Q: A glutamate at the end of a strand, just ahead of a proline-bearing loop, marks this site on a cold shock domain-containing protein from Bacteroidota. The binder is an antibody Fv, numbered sequentially along each chain.

Target: MFGGSSKASAKHTPTSSGGKKTGTIRYFNYKKGYGFIESKQMETDVFVHVKDLESRVRKGDTVRFSIVEEPKGPRATQVEVV

Starting binder: VH: EVQLVESGGGLVQPGGSLRLSCAASGFSLSYSQMHWVRQAPGKGLEWVAYIYVKSGGTSYADSVKGRFTISADTSKNTAYLQMNSLRAEDTAVYYCARPARGAGQAFAYWGQGTLVTVSS VL: DIQMTQSPSSLSASVGDRVTITCRASQSDDYLFAWYQQKPGKAPKLLIYSADDLQSGVPSRFSGSRSGTDFTLTISSLQPEDFATYYCQQAGPYTPIATFGQGTKVEIK

Backbone model:
């Protein structure tokens, strides 16, 4: 049971870069509550917890997502099918 | 091409210290995991430690916890394993290894290994 | 913690034989499961990832499968160059901590 996160409202900042990344769901198990995304924008596959899904996913779906850097590795958030 | 090259192995007395290096090329260590896996002579593979370099998060096998420290220097694209309070049972070939995108958590890349011998 | 029981610990077979090696994992997660080959004096080489996906450059006589918590590596027709030790591996579900099986030494008769 991990992943305390803070949400911050971003002020209007036109120079900020932070577009979402894209990738493909390689594995998802709803019973276990996690999966992994392969993305060409990442060096390794990215962990995703079911609580961070914005829409239902299945293997092969193309998704958009954001990254949170955790001690154990990157974690995908706000994951939605595109 | 991804390459991993270990160095720093050698002969050391029990209770001594040694630092291993894993020089990486062909990818940036900054957003990668790096693992150490060892193999005692005639024995199987034993996972030792990992680091997720971006956050600095680490984990260790129980057999080395408190004695070994994994670290990385992104400016040199190199990971390290500092081994203290060495014991005879730490004698092994030490490999660095990492997962690759698209290969799950499997270690797609390995170095050739460096031998550590702990003996009086 | 993942517990792995690999069997057999060794076997002898002839060129052309079908060989199977089994690894029972306390957790079954195809994505996190892999097979490696290691020849004497060399680093391990990834053969199969995600339980049944063949790594690039690995001959098609190698295959992986799962039934329940039993993962299997099959060599459909053993070749002289397949003399090696084989290891299974599974990572934990929340961290990339790896656990290896004990190994299976394959000897050619």
């Amino acid at each position: 049971m991990f992943g305390g996160s803070s949400k911050a409202s971003a002020k209007h900042t036109p120079t900020s870069s932070g577009g979402k990344k894209t990738g493909t769901i390689r594995y998802f198990n709803y019973k276990k509550g996690y999966g992994f995304i392969e993305s060409k924008q990442m060096e390794t596959d990215v962990f995703v917890h079911v609580k961070d899904l914005e829409s239902r996913v299945r293997k092969g779906d193309t998704v958009r997502f954001s990254i949170v850097e955790e001690p154990k590795g990157p974690r995908a958030t706000q994951v939605e099918v595109v | 091409e991804v390459q991993l090259v270990e160095s720093g192995g050698g002969l050391v007395q029990p209770g001594g210290s040694l630092r291993l290096s894993c020089a990486a090329s062909g990818f940036s260590l900054s957003y990668s995991q790096m693992h150490w896996v060892r193999q005692a002579p005639g024995k199987g593979l034993e996972w030792v430690a990992y680091i997720y370099v971006k956050s600095g998060g680490t984990s260790y096998a129980d057999s080395v916890k408190g004695r070994f420290t994994i670290s990385a220097d992104t400016s040199k694209n190199t990971a390290y394993l500092q081994m203290n309070s060495l014991r005879a049972e730490d004698t092994a070939v030490y490999y660095c290894a990492r997962p690759a995108r698209g290969a799950g958590q499997a270690f797609a890349y390995w170095g050739q290994g460096t031998l550590v011998t702990v003996s009086s | 913690d993942i517990q792995m029981t690999q069997s057999p610990s060794s076997l002898s077979a002839s060129v052309g034989d079908r060989v199977t090696i089994t690894c029972r994992a306390s957790q079954s997660d195809d994505y996190l499961f892999a097979w490696y080959q290691q020849k004497p004096g060399k680093a391990p080489k990834l053969l199969i990832y995600s339980a049944d996906d063949l790594q690039s450059g690995v001959p098609s006589r190698f295959s992986g499968s799962r039934s329940g918590t039993d993962f299997t590596l099959t060599i459909s027709s053993l070749q002289p160059e397949d003399f090696a030790t084989y290891y299974c591996q599974q990572a934990g579900p929340y961290t990339p901590i790896a656990t290896f099986g004990q190994g299976t030494k394959v000897e050619i008769k």

How do they meet?

A: That glutamate, target E69, meets heavy CDR-H2. CDR-H3 lies along target E38 to D45, and the light chain covers the aromatic target residues Y27, Y34, F36 and F47. All structures and binding outcomes here are computed, not measured. Each round is compared with the reference, the best design so far.

Q: Is light A91→R/P93→G tolerated without loss of affinity?

A: Yes, and predicted affinity even improves. Light P93 packs on target Y34, whereas glycine only grazes the aromatic patch. Neither residue at light 91 makes steady contact, so the contacts leave the gain unexplained. Both swaps enter the reference.

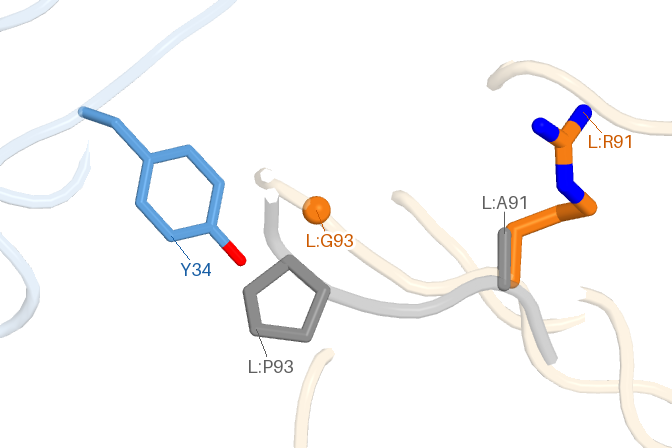
Light P93→G/A91→R near target Y34, with old side chains gray, new ones orange and target residues blue. Each close-up shows one of several predicted models, with close polar atoms joined by dashes; the text goes by what most predictions agree on, which may be fewer bonds.

Q: True or false: heavy G104→S/Q105→G strengthens binding.

A: False; predicted binding is essentially unchanged. Serine takes over the packing on target F36 that glutamine gives up, and its backbone hydrogen-bonds to target D45, perhaps an even trade. The reference stays.

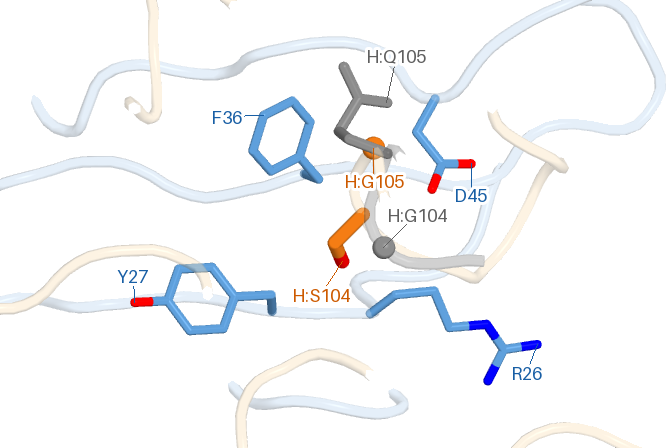
Heavy G104→S/Q105→G with target R26, Y27, F36 and D45.

Q: Does heavy F27→I/Y52→R favour or disfavour binding?

A: It disfavours binding in the model. Isoleucine gains packing on target E43. Arginine forms a salt bridge with target E69, but loses tyrosine's packing against it. Opposite charge may be a poor substitute for a ring here, though the swaps are not separated.

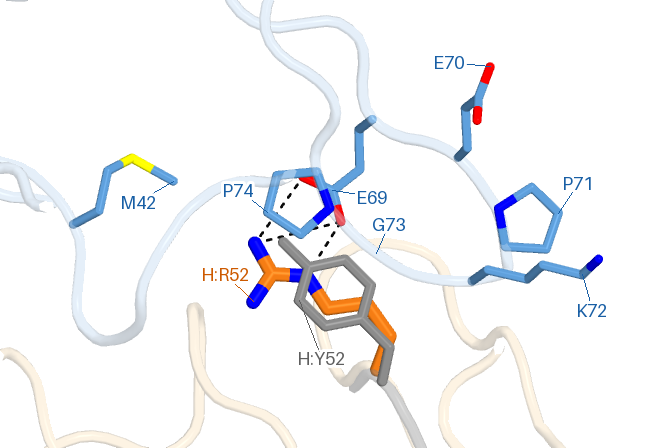
Heavy Y52→R beside target E69 to P74.

Q: Is the binder worse than the reference after heavy Y31→S/S55→T/A103→P?

A: No, it is predicted to bind better. Threonine keeps serine's hydrogen bonds to the backbone of target E70 and P71, and adds packing on E69 to P71, plausibly through its extra methyl. Nearby, heavy K54 gains a salt bridge with target E69, and heavy G57 a backbone bond with target P71. The new serine and proline make only glancing contact. Credit cannot be divided, and all three swaps carry forward.

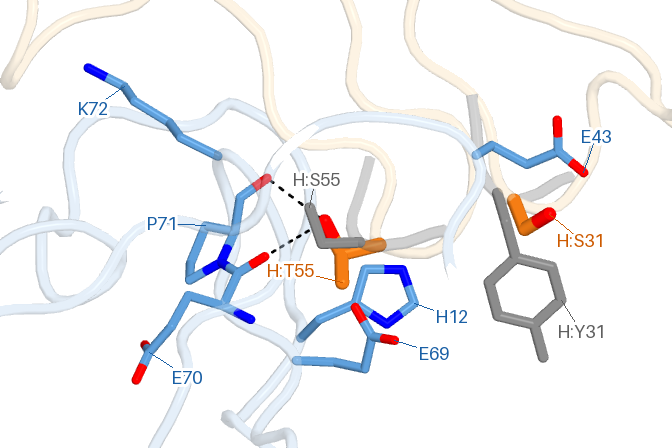
Heavy S55→T/Y31→S near target E43 and E69 to K72, with the old binder laid onto the new pose.

Q: Does affinity survive heavy S32→T/G104→S?

A: No, predicted affinity falls sharply. Threonine just brushes target E43 and T44, and serine, like glycine, grazes target D45. Light D29 loses its hydrogen bond to target N29, but these small changes hardly explain the drop.

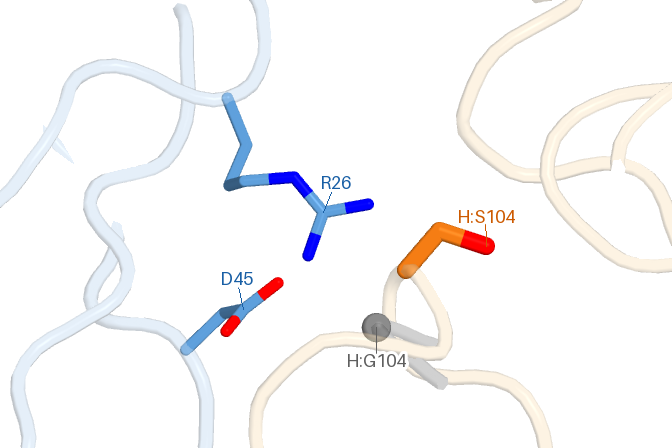
Heavy G104→S with target R26 and D45.

Q: True or false: heavy Y52→F/light Y31→E strengthens binding.

A: False; modelled binding gets much weaker. Without the hydroxyl, heavy 52 loses its hydrogen bond to target E69. Glutamate at light 31 keeps contact with target Y27 but gives up R26, F36 and the hydrogen bond to D45, whose negative charge may repel it. Either loss could matter.

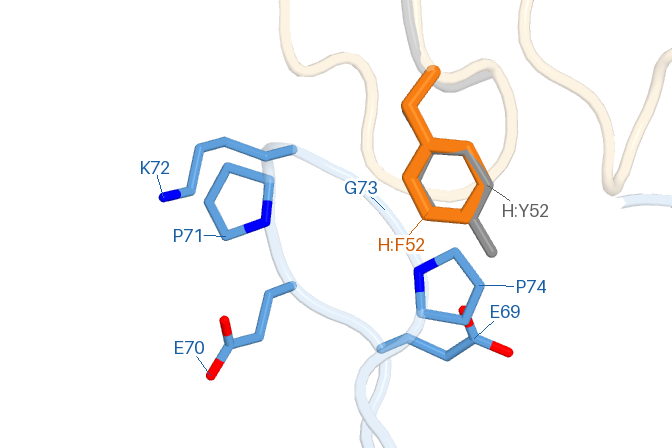
Heavy Y52→F beside target E69 to P74.

Q: On the current reference, does heavy G104→S/Q105→G favour or disfavour binding?

A: It disfavours predicted binding. Serine hydrogen-bonds to target D45, but this time does not replace glutamine's packing on target F36. The pair was neutral before the fourth round's swaps, so its effect seems to depend on its surroundings.

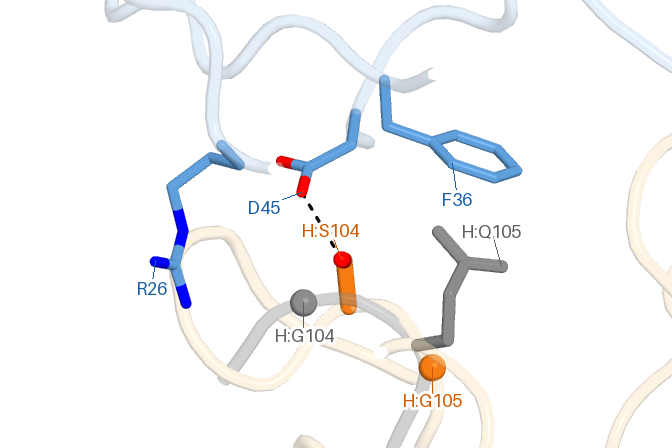
Heavy G104→S/Q105→G with target R26, F36 and D45.

Q: Is the binder worse after heavy Q33→F/light G92→E?

A: No, it is expected to bind about the same. Glutamine only brushes target T44, while phenylalanine packs on T44, K72 and G73. Heavy Y50 and Y52 lose their contacts with target K72, possibly cancelling the gain. Light 92 stays out of steady contact, and the reference stands.

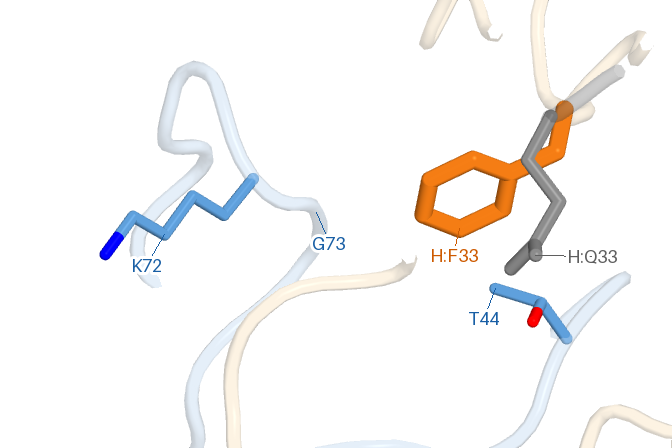
Heavy Q33→F with target T44, K72 and G73.

Q: Is heavy M34→I/V53→P tolerated?

A: No, much of the predicted affinity is lost. Neither position steadily touches the target, before or after. Heavy Y50 and G57 lose their bonds to the backbone of target K72 and P71, so the swaps may distort CDR-H2, where proline would restrict the backbone.

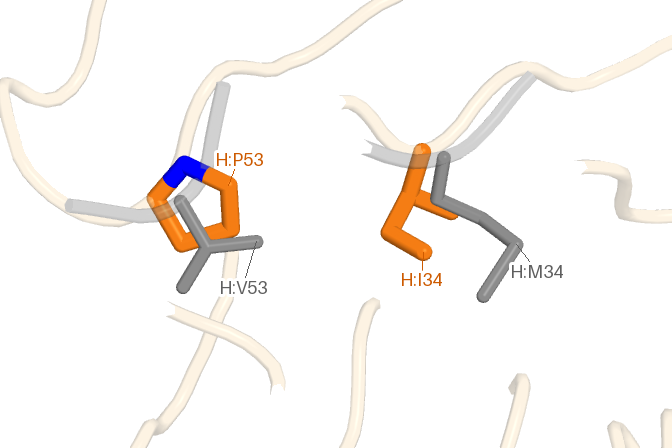
Heavy M34→I/V53→P, with no target residue close enough to draw.

Q: True or false: heavy S28→T/A100→K/G104→S strengthens binding.

A: False; computed binding is far weaker. Heavy 28 stays clear of the target, and heavy 104 still only grazes it. Alanine at heavy 100 brushes target E43 and T44, but lysine finds no steady partner. The pose shifts and heavy R101 leaves target E38 for E43, perhaps because CDR-H3 must accommodate larger side chains.

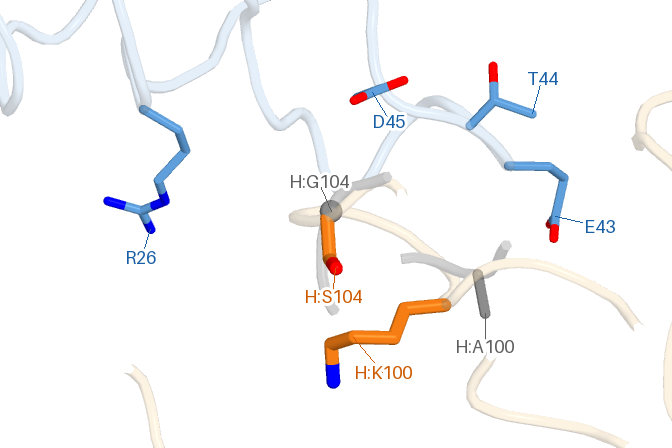
Heavy G104→S/A100→K with target R26, E43, T44 and D45.

Q: Which way does heavy L29→I/A108→G/light F33→L move binding?

A: It strongly disfavours binding in the prediction. None of these positions makes steady target contact, yet the pose moves, and heavy R101 and G102 lose backbone bonds to target E43 and R26. The original residues may support the loops from within.

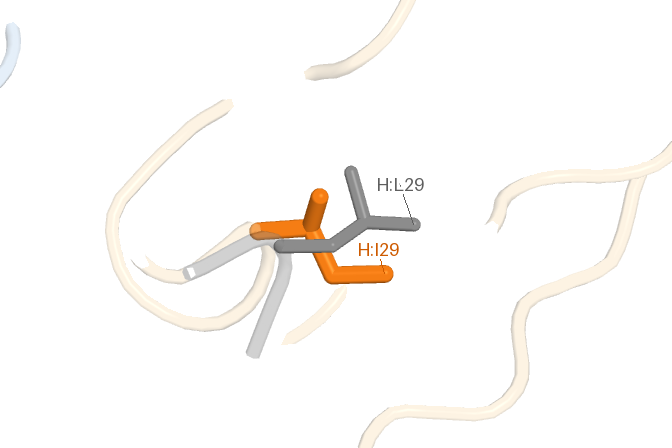
Heavy L29→I, with no target residue within drawing range.

Q: Is the binder worse after heavy Y52→H/G104→Y?

A: Yes, it is predicted to bind much worse. Histidine keeps only the packing on target G73, losing E69, K72 and P74. The new tyrosine packs on target R26, Y27 and F36, but the pose shifts. Those additions apparently cannot offset the smaller ring at heavy 52, or themselves displace the binder.

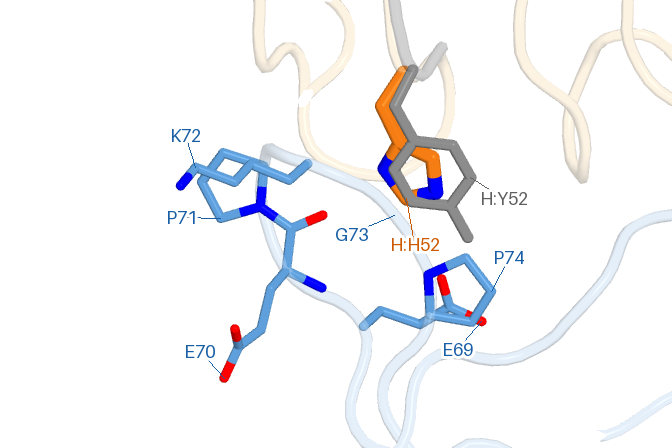
Heavy Y52→H beside target E69 to P74.

Q: Is heavy T58→N/light Y94→M tolerated?

A: Yes, with predicted affinity unchanged. Methionine loses tyrosine's contact with target M1 but still packs on Y34 and F47, suggesting that a flexible hydrophobic side chain serves here. Asparagine gives up only a faint touch on target K72. Neither swap is kept.

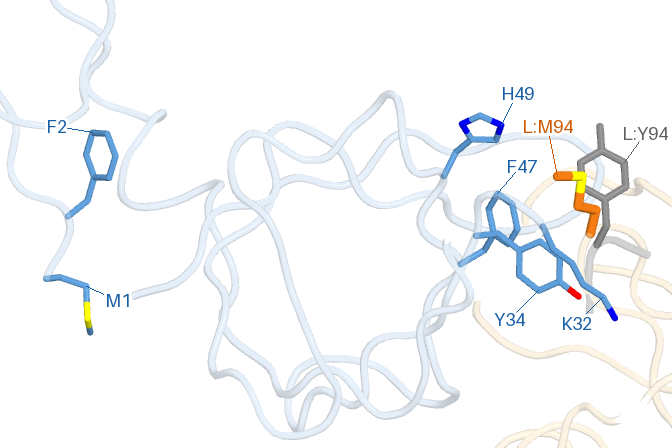
Light Y94→M with target M1, Y34 and F47.

Q: True or false: heavy G104→S/light G93→Q strengthens binding.

A: False; binding weakens greatly in the model. Where the glycines only graze the target, serine hydrogen-bonds to D45 and glutamine packs on Y34. However, light Q27 and D29 lose hydrogen bonds to target K32 and N29. Added bulk may unsettle the neighbouring loop.

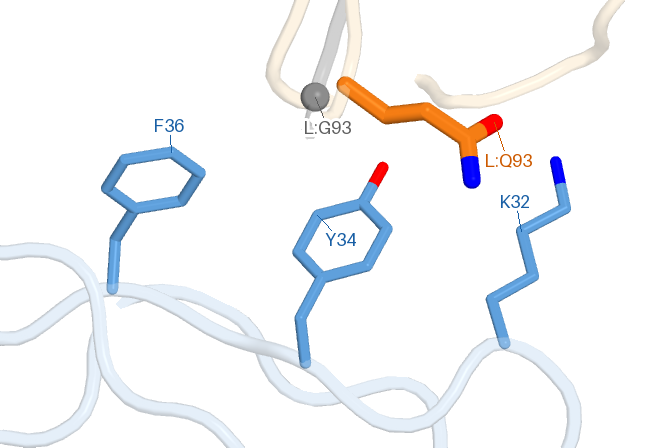
Light G93→Q with target K32, Y34 and F36.

Q: Does heavy Y52→K/light Q27→D/D29→M favour or disfavour binding?

A: It heavily disfavours predicted binding. The complex cannot be placed reliably, so the new contacts are unknown. The swaps remove the tyrosine on target E69, the glutamine bonded to target K32, and the aspartate that pairs with that lysine and hydrogen-bonds to target Y27 and N29.

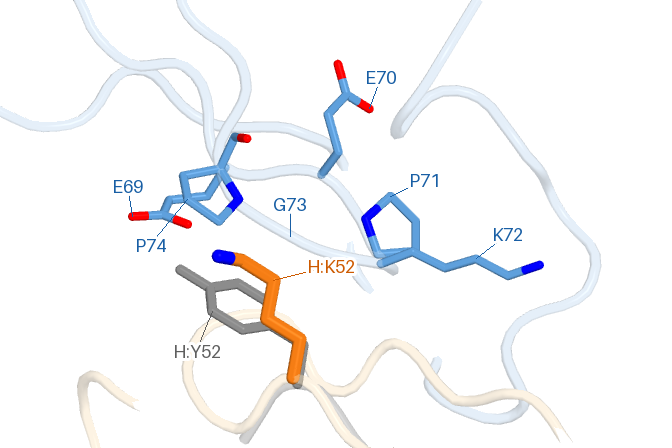
Heavy Y52→K near target E69 to P74, with the variant laid onto the reference pose.

Q: Is the binder worse after heavy Y52→W/G56→S/G102→P?

A: Yes, it is expected to bind worse. Tryptophan keeps a hydrogen bond to target E69 and reaches T44, but heavy T55 loses its hold on target E70, possibly crowded by the larger ring. Proline, which has no backbone NH, loses glycine's bond to target R26. Heavy 56 makes no steady contact either way.

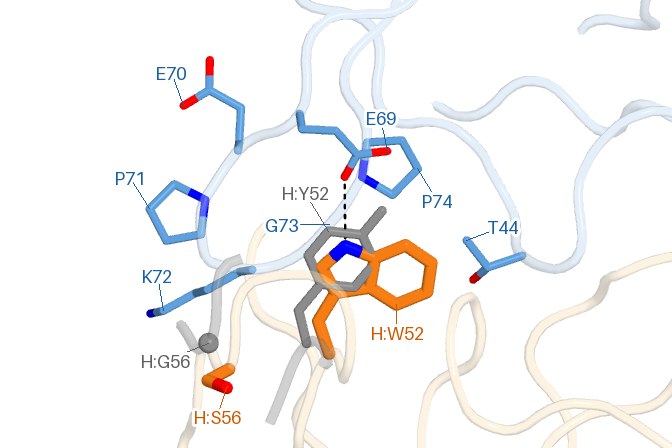
Heavy Y52→W/G56→S with target T44 and E69 to P74.

Q: Is light Q27→D/S50→L/Y94→P tolerated without loss of affinity?

A: No, predicted affinity drops. Aspartate turns a hydrogen bond with target K32 into a salt bridge, but leucine trades serine's bond to target R26 for packing on Y27, and light D29 loses that same tyrosine. Proline keeps target Y34 and F47 while losing M1. The lost polar contacts may outweigh the new charge pair.

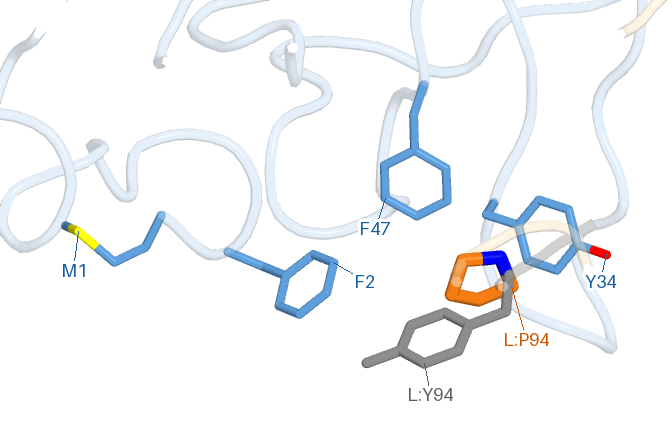
Light Y94→P with target M1, Y34 and F47.

Q: Which design comes out best?

A: The fourth round's, carrying heavy Y31→S/S55→T/A103→P and light A91→R/P93→G. It is predicted to bind better than the start, with a confidently modelled interface.

Its sequence: VH: EVQLVESGGGLVQPGGSLRLSCAASGFSLSSSQMHWVRQAPGKGLEWVAYIYVKTGGTSYADSVKGRFTISADTSKNTAYLQMNSLRAEDTAVYYCARPARGPGQAFAYWGQGTLVTVSS VL: DIQMTQSPSSLSASVGDRVTITCRASQSDDYLFAWYQQKPGKAPKLLIYSADDLQSGVPSRFSGSRSGTDFTLTISSLQPEDFATYYCQQRGGYTPIATFGQGTKVEIK

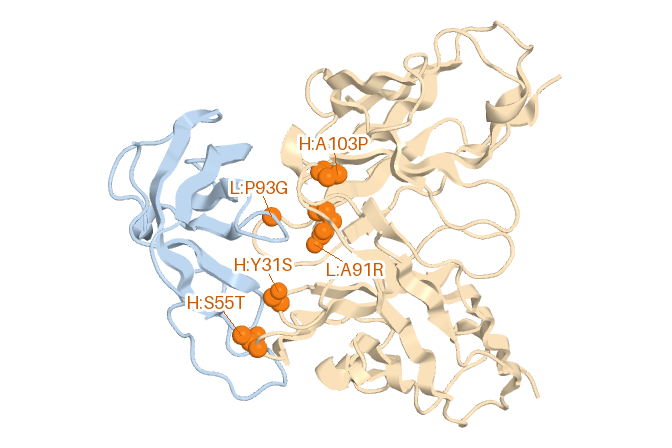
The whole final complex, with the target pale blue, the binder pale orange and side chains that differ from the start as orange spheres.

Q: What does this target want from a binder?

A: Around target E69 to P74, the predictions favour tyrosine at heavy 52, which both packs and hydrogen-bonds, beside heavy K54 for charge and heavy T55 for backbone bonds and close packing. Every variant replacing that tyrosine fares worse, though each carries other swaps too.

Along target E38 to E43, the best model uses the long, hydrogen-bonding heavy R101. On the aromatic face, it places light Y31 and heavy Q105 on target F36, and a hydrophobic side chain at light 94, tyrosine or methionine, on target Y34 and F47. Polar light Q27 and D29 meet target K32, while light S50 meets target R26.

The predictions favour keeping glycine at heavy 102, heavy 104 and light 93, although these too change only alongside other swaps. They argue against stripping the interface tyrosines of their hydrogen bonds, trading packing for a salt bridge, and assuming that residues away from the target are free to change.